A binder at this site on a polyketide cyclase from Pseudomonadota faced a mixed chemical problem. It had to cover aromatic and aliphatic side chains, which favor nonpolar company, while accommodating nearby charges and exposed backbone groups, which need polar partners when water is displaced.

Target sequence: MFLRRSSAALVLGISATAFAQSPAPTAAQRALIDLHYSAYGVAGDAAKIFPQTTTPDFQSCGANGSDCQGREPLAGQLGGIKKGLPDMKWEVLEVIAAGDRIIVRGQGSGTPAGPFFGVPHTGRSFKVMSIDIHTLRDGKIAYTHHLEDWAGAIRQLTGQPGH

Starting minibinder, 91 residues: EIKEILRRAIEAGIFKDGELRIIGAYAVSLEDGVYSVYRRDDDDDDDDDEIEEDFRMFAEVFKEYGLDYRIEDRPLTPEQKDKFYSKLPNI

Backbone model:
């Protein structure tokens, strides 16, 4: 009597190994980011939004970890900037998730209504690209590093100097 | 043009002691009541005749307003650039 050994092909499940690094945020993370940046447009109210999107000990810092400020000073600064930019927009271009870190590539834009950060009024508009690195804790933003191309924005606002 | 922008800047009172202001391809400082004008950057593509004309326009406007000025005809130092750009927002 022949015992036929069926060679069962070992079907290893396709493992999402080193190539399964999904950069996509979760739905909850995307909703958090969309709400947070809704504060940046001229119609947004950062003083009301940031308590919903940030931890109480939130720190917003420059690219090298300097000039840190909490959520209330940041909201105040943003409110002050909006007074000079009646058409201010901040658009989320890309969201990349890496565990509790969220990287947001954004674009701020506006047309200054008067003098703007040492640049006199010219009627020109600007676009500034940003890269923000957020650290999440308890479903809120606890820490942000900002990198913003203000040198590029300044060049746009000053235009072509008689060249 | 540069003259019109500079007149508006003077009349708007944006020049502050110890702070730089950007006017086109140039920077203006105010120190001890004296307005100093620098090139914003060192750009190899710049036309020397165009720069000379632009500095003449600054001088004409400062004279028009009776302001003390100095044309420095050099780029900002790295320290001056860093001081200005480090004050831009982090939002």
């Amino acid at each position: 009597m022949f015992l036929r050994r069926s060679s069962a092909a070992l079907v290893l499940g396709i493992s999402a190994t080193a190539f399964a690094q999904s950069p996509a945020p979760t739905a909850a993370q995307r909703a958090l980011i969309d709400l947070h940046y809704s504060a940046y447009g001229v119609a947004g109210d950062a003083a009301k939004i940031f308590p919903q999107t940030t931890t109480p000990d939130f720190q917003s810092c420059g690219a090298n970890g300097s000039d840190c400020q909490g959520r209330e000073p940041l909201a105040g600064q943003l409110g002050g900037i909006k007074k000079g930019l009646p058409d201010m927009k901040w658009e989320v271009l890309e969201v990349i998730a890496a565990g509790d870190r969220i990287i947001v590539r954004g674009q701020g834009s506006g047309t200054p209504a008067g003098p703007f950060f040492g640049v006199p009024h010219t009627g020109r508009s600007f676009k500034v690209m940003s890269i923000d690195i957020h650290t999440l804790r308890d479903g809120k933003i606890a820490y942000t590093h900002h990198l913003e191309d203000w040198a590029g924005a300044i060049r746009q606002l000053t235009g072509q100097p008689g060249h | 043009e540069i003259k019109e922008i500079l007149r508006r800047a003077i009349e708007a009172g944006i020049f502050k002691d110890g702070e730089l202001r950007i006017i086109g391809a140039y920077a203006v400082s105010l120190e001890d009541g004296v307005y100093s004008v620098y090139r914003r950057d060192d750009d190899d593509d710049d036309d020397d005749d165009e720069i000379e004309e632009d500095f003449r326009m600054f001088a004409e406007v400062f004279k028009e307003y009776g302001l003390d000025y100095r044309i420095e005809d050099r780029p900002l130092t790295p320290e001056q650039k860093d001081k200005f750009y480090s004050k831009l927002p982090n939002i």

All structures and effects on binding described here came from computational prediction, not from laboratory tests.

At the start, the binder's first helix and strand lay against the target loop around Pro120, while its C-terminal tail reached a largely nonpolar patch including the target's Leu74, Ile81 and Trp90. A script chose the substitutions, and each candidate was built on and compared with the working design, the best one so far.

## Candidate 1

The I22V, R40A, F58V and F84A variant was predicted to be a weaker binder than the starting design, which was kept. Binder Ile22 had rested against target Ile154 and Thr158, and binder Arg40 had hydrogen-bonded to Thr158. All four side chains shrank, possibly costing both interface contact and internal support, but the model found no reliable placement to show this.

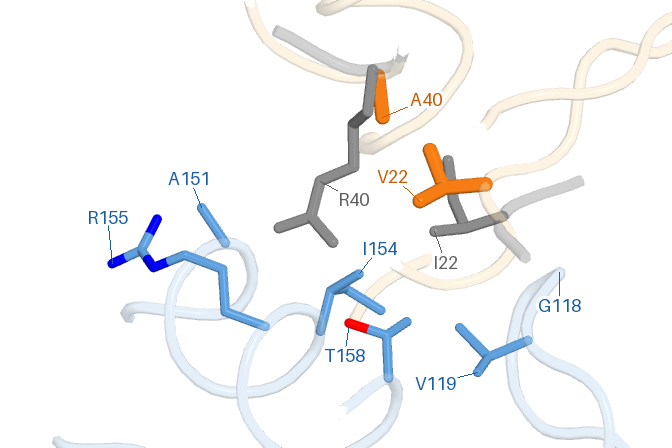
I22V and R40A, laid onto the earlier pose near target Ile154, Arg155 and Thr158, with old side chains gray, new ones orange and target residues blue. Throughout, dashed lines are the polar contacts of just the one model drawn; the text follows the consensus of the predictions, so the two can differ.

## Candidate 2

G24D with M57L seemed to enhance predicted affinity. Binder Gly24 had only grazed target Thr158, whereas Asp24 made a backbone hydrogen bond to it and also hydrogen-bonded to target Gln160. Position 57 had no lasting target contact before or after, so the new polar bonds were the likelier cause. Both substitutions entered the working design.

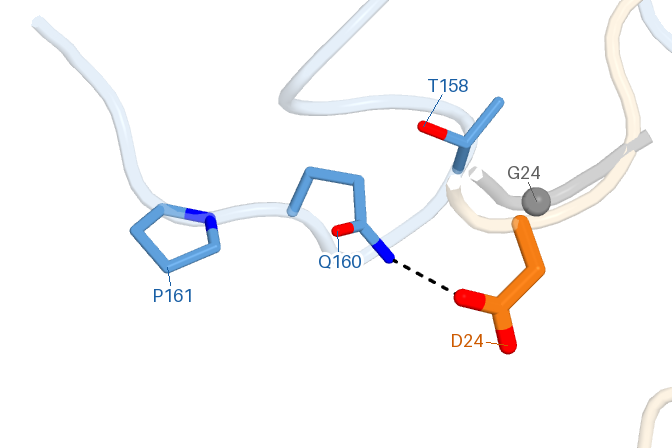
G24D beside target Thr158, Gln160 and Pro161.

## Candidate 3

Modeled next were D24Q and Y85R, which appeared to impair binding severely. They replaced the newly hydrogen-bonded aspartate and the binder tyrosine lying against target Ala151. Arginine is a poor chemical match for a methyl group, but the pose was too uncertain to blame either substitution.

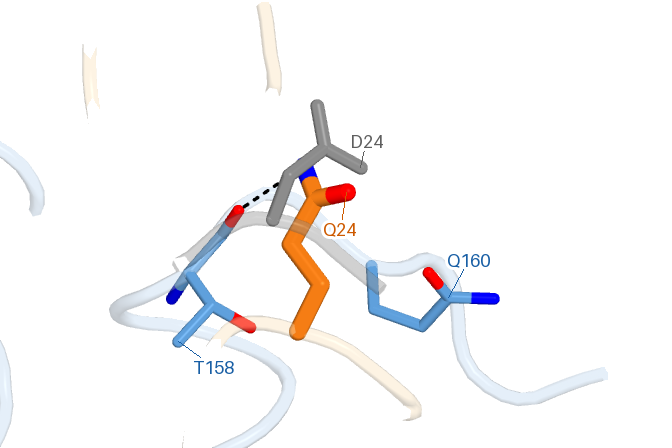
D24Q beside target Thr158 and Gln160.

## Candidate 4

Predicted binding after I5L, I14P, I22V and G33D was much weaker. Binder Ile5 and Ile14 had both touched target Pro120, and Ile22 had covered target Ile154. Altering these nonpolar contacts together, with proline also constraining the backbone, may have been too disruptive; no dependable pose emerged.

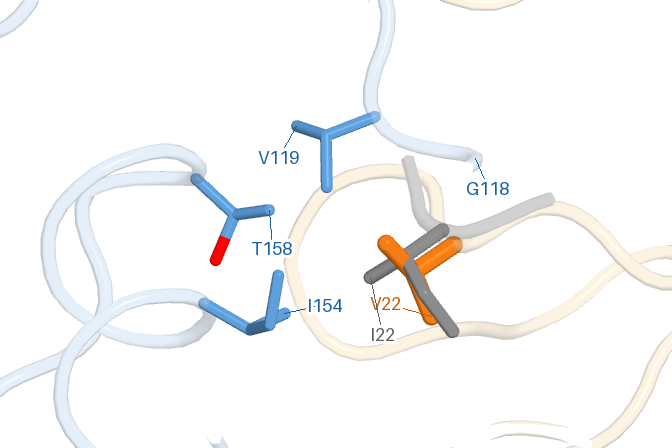
I22V near target Gly118, Ile154 and Thr158.

## Candidate 5

The I5L and I22S variant was predicted to be a much weaker binder than the working design. Binder Ile22 had combined a backbone hydrogen bond to target Gly118 with side-chain cover of Ile154 and Thr158. Small, polar serine would offer little such cover, though I5L may have contributed and the new contacts could not be resolved.

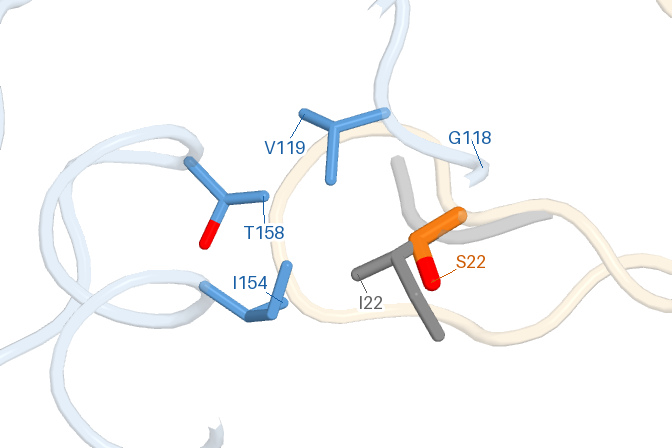
I22S, laid onto the earlier pose near target Gly118, Ile154 and Thr158.

## Candidate 6

A9S with R40Y seemed to enhance predicted affinity greatly, and both were carried forward. Binder Arg40 had hydrogen-bonded to target Thr158 but sat against Arg155, another positive charge. The binder's new Tyr40 lay against target Ile154 instead, plausibly trading repulsion for nonpolar contact.

Binder Ser9 only brushed target Pro120, and Ile14 lost target Pro115. However, binder Glu1 gained a salt bridge to target Arg124, and Arg8 a hydrogen bond to the backbone of target His121. The credit could not be divided between the substitutions.

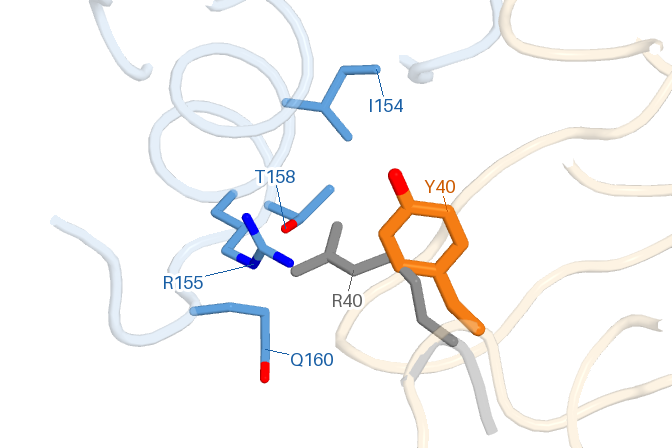
R40Y near target Ile154, Arg155 and Thr158.

## Candidate 7

Here R21A and D41E were modeled, and they appeared to impair binding. Binder Glu41 formed a salt bridge with target Arg155, which the shorter aspartate had hardly reached, and Ala21 still touched target Gly118. Losses elsewhere may have outweighed that gain: binder Glu1 parted from target Arg124, and binder Asn90 from target Gly62.

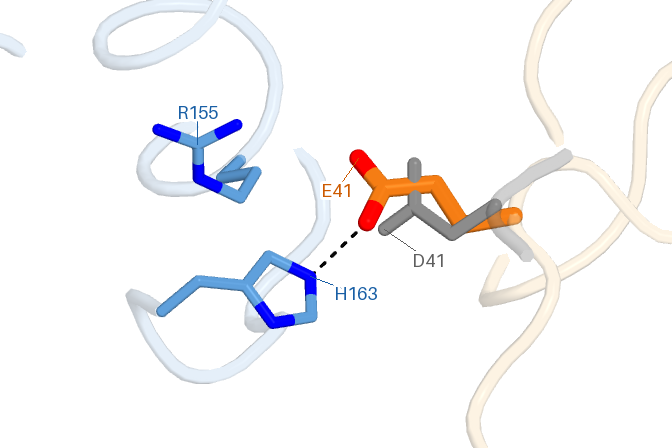
D41E near target Arg155 and His163.

## Candidate 8

Computed binding after I14W, D24Q, N90A and I91R was much weaker. Binder Ile91 had nestled among target Tyr40, Leu74, Leu78, Ile81 and Trp90. Arg91 formed salt bridges with target Asp132 and Glu148 but abandoned the leucines and isoleucine, while binder Ala90 lost target Gly62 and His146. Binder Trp14 touched more of the Pro120 loop, yet Ile23 lost its contact there. The new interactions apparently did not repay those surrendered.

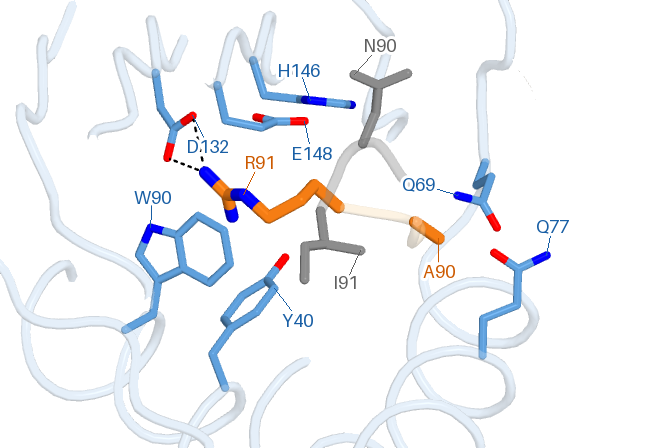
I91R and N90A near target Tyr40, Trp90, Asp132, His146 and Glu148.

## Candidate 9

The R21A and T77S variant was predicted to be a weaker binder than the working design. Binder Ala21 kept its contact with target Gly118, and position 77 stayed off the interface. Although binder Ile14 gained contacts, the links from Glu1, Arg8 and Asn90 to target Arg124, His121 and Gly62 disappeared, suggesting a shift in how the binder sat.

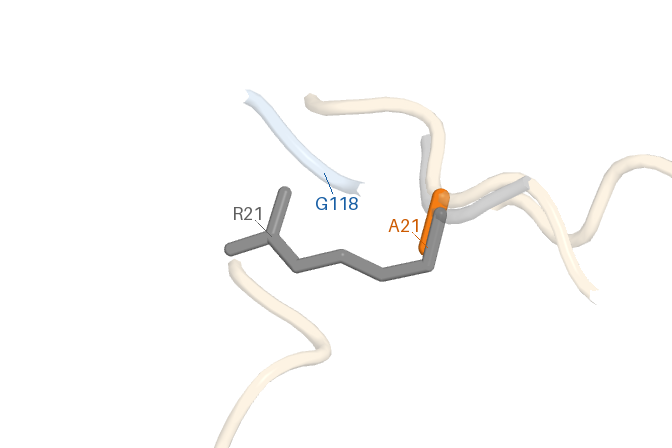
R21A beside target Gly118.

## Candidate 10

R21A with K63E seemed to diminish predicted affinity. Binder position 63 had no stable target contact, and Ala21 again touched target Gly118, while the links to target His121 and Gly62 were lost. Three setbacks with different partners implicated R21A, though its local contacts did not explain why.

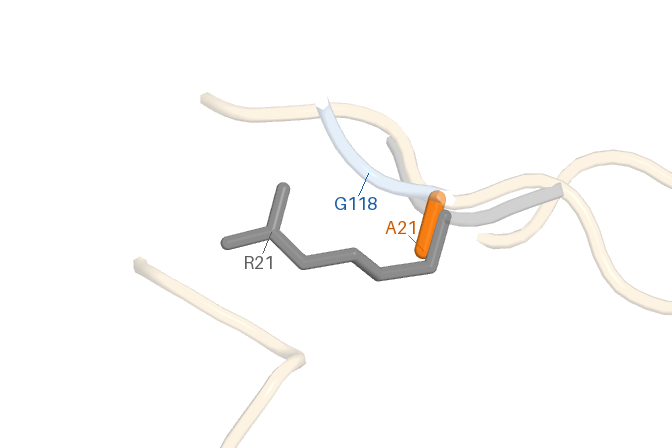
R21A next to target Gly118.

## Candidate 11

The model was next given A12E, D41E, D73N and K81L, which appeared to enhance binding. Only binder Glu41 engaged the target, its extra methylene letting the carboxylate pair with Arg155. That salt bridge, now formed without R21A, was the most visible explanation, although the other substitutions could have acted through the binder's fold. All four joined the working design.

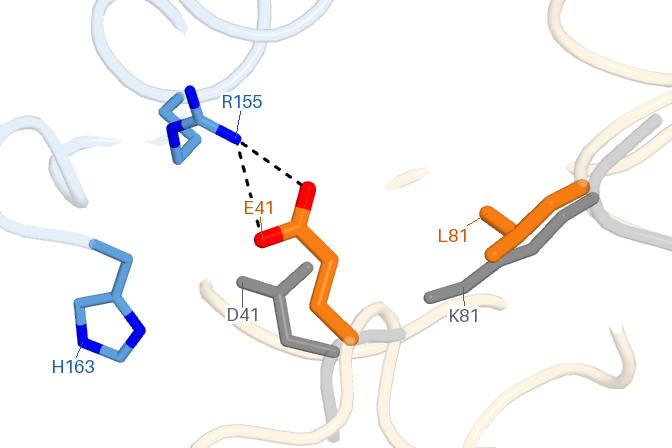
D41E and K81L, with target Arg155 and His163.

## Candidate 12

Predicted binding after I14N, D24L, N90Q and I91V was much weaker. Binder Asn14 lost target Pro120, and the shorter Val91 lost target Ile81 and the backbone hydrogen bond to Glu148. Binder Leu24 bonded to target Gln160 through its backbone but no longer to Thr158. New backbone bonds from binder Gln90 to target Gln69 and Gln77 apparently could not offset these losses.

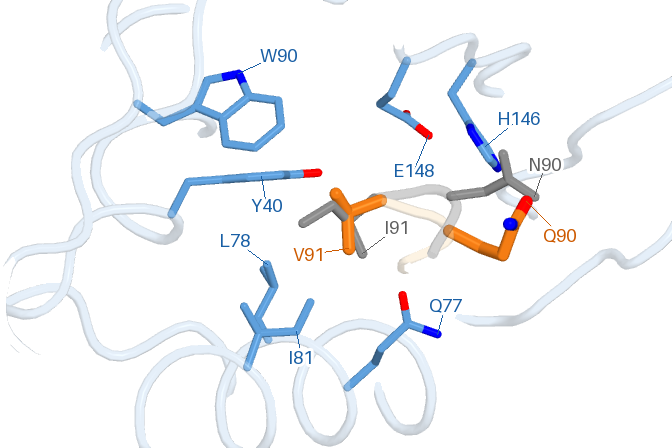
I91V and N90Q near target Tyr40, Gln77, Ile81, His146 and Glu148.

## Candidate 13

The R21V and D24E variant was predicted to bind about as well as the working design, which was retained. Binder Val21 touched target Pro120 in place of Gly118, while Glu24 only skimmed target Thr158 and Gln160, and binder Ile22 lost target Ile154. Either these losses mattered little or valine compensated. Neither Arg21 nor Asp24 looked indispensable.

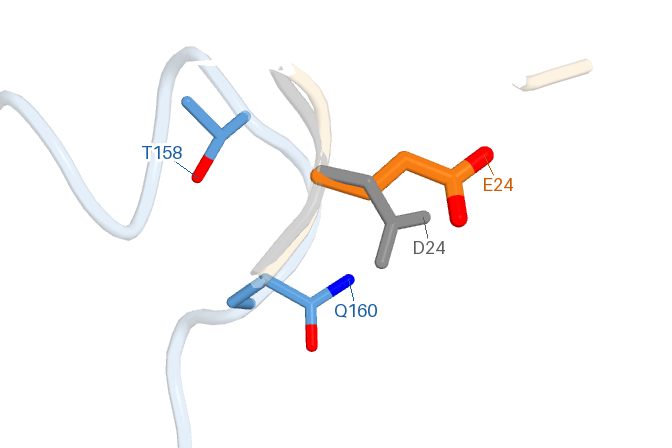
D24E beside target Thr158 and Gln160.

## Candidate 14

I5M, I22M, D24R and N90D seemed to diminish predicted affinity sharply. Binder Arg24 approached target Arg124, and binder Asp90 approached target Glu148, both probably repulsive pairings. Binder Met22 kept the backbone bond to target Gly118 but lost Ile154 and Thr158, while Met5 moved from target Pro120 to Thr122. Any of these could have contributed.

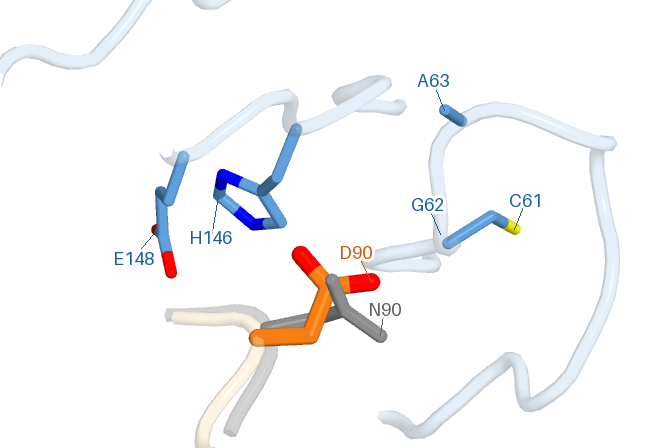
N90D near target Gly62, His146 and Glu148.

## Candidate 15

Modeled in this case were I23L and L88M, and they appeared to impair binding. Binder Leu23 still met target Pro120, and Met88 still met target Phe117, Trp150 and Ile154. The unchanged partners left the result unexplained, although leucine's lower strand preference or methionine's flexibility might have mattered.

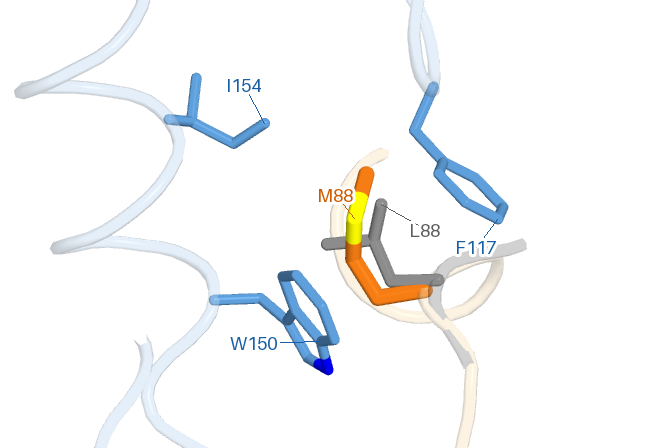
L88M against target Phe117, Trp150 and Ile154.

## Candidate 16

Computed binding after L20E and L88Y was much weaker. Binder Leu88 had fitted against target Phe117, Trp150 and Ile154, where tyrosine may have been too bulky. Glu20 also introduced charge where leucine had grazed target Gly118. Without a trustworthy pose, both explanations remained guesses.

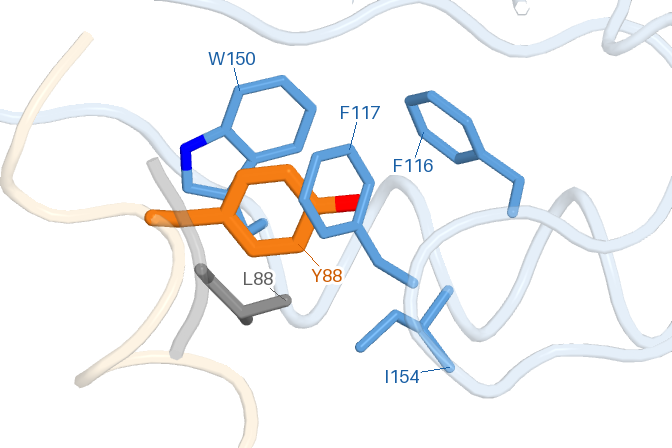
L88Y near target Phe117, Trp150 and Ile154.

## Candidate 17

The A25L and D43V variant was predicted to be a weaker binder than the working design. Binder Leu25 touched target Gln160 as alanine had, but Val43 could not replace aspartate's hydrogen bond to target His163. Binder Asp24 also lost its backbone bond to target Thr158, so this polar edge seemingly gained nothing from greasier side chains.

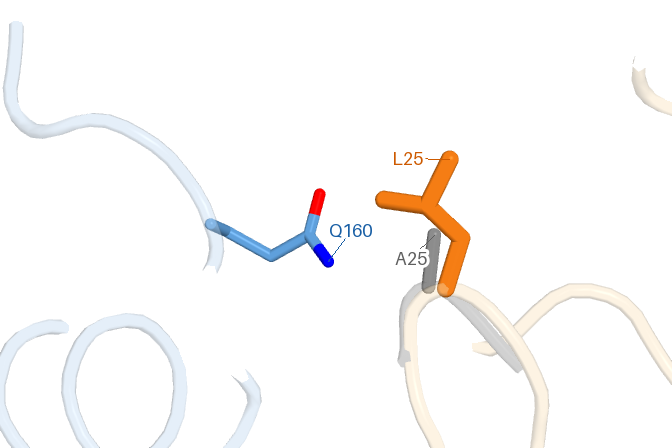
A25L beside target Gln160.

## Candidate 18

L20H, I22M, I23W and D24H seemed to diminish predicted affinity greatly. Binder Trp23 stayed against target Pro120, but Met22 again lost target Ile154 and Thr158, and His24 lacked aspartate's hydrogen bonds. Binder Tyr40 and Asp43 also parted from target Ile154 and His163, suggesting that remodeling the strand had disturbed a neighboring loop.

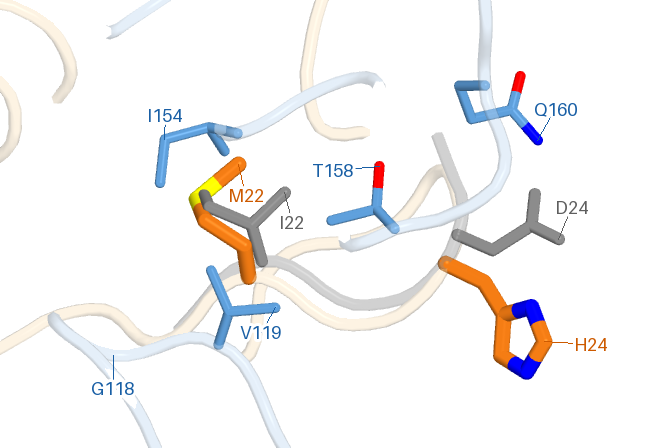
I22M and D24H near target Gly118, Ile154, Thr158 and Gln160.

## What the predictions favored

The best design overall was candidate 11, carrying A9S, A12E, G24D, R40Y, D41E, M57L, D73N and K81L. It was predicted to bind far better than the start, with a confidently modeled interface.

Final sequence: EIKEILRRSIEEGIFKDGELRIIDAYAVSLEDGVYSVYRYEDDDDDDDDEIEEDFRLFAEVFKEYGLDYRIENRPLTPEQLDKFYSKLPNI

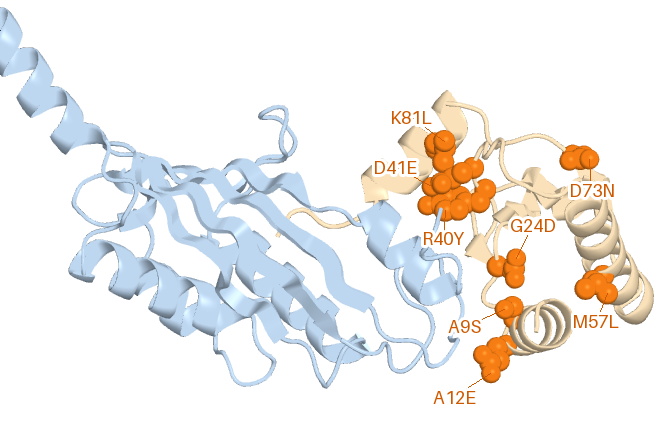
The final complex, with the target pale blue, the binder pale orange and side chains that differ from the start shown as orange spheres.

Since substitutions always came in groups, preferences at single positions remained inferences. The predictions favored a well-fitted nonpolar core: binder Ile91 among target Leu74, Leu78, Ile81 and Trp90; binder Leu88 and Pro89 against target Phe117 and Trp150; and binder Ile5, Ile14 and Ile23 around target Pro120. Binder Ile22 bridged the target's Gly118 backbone and Ile154, which also accepted an aromatic ring from binder position 40.

Around that core, they favored complementary polar groups: binder Glu41 and Glu1 opposite target Arg155 and Arg124, Arg8 toward the target His121 backbone, aspartates at 24 and 43 toward target Gln160 and His163, and neutral Asn90 beside target His146. They disfavored candidates that put like charges together, cut binder position 21 to alanine, or changed the size or shape of Ile22, Leu88 or Ile91, even when new salt bridges formed in exchange.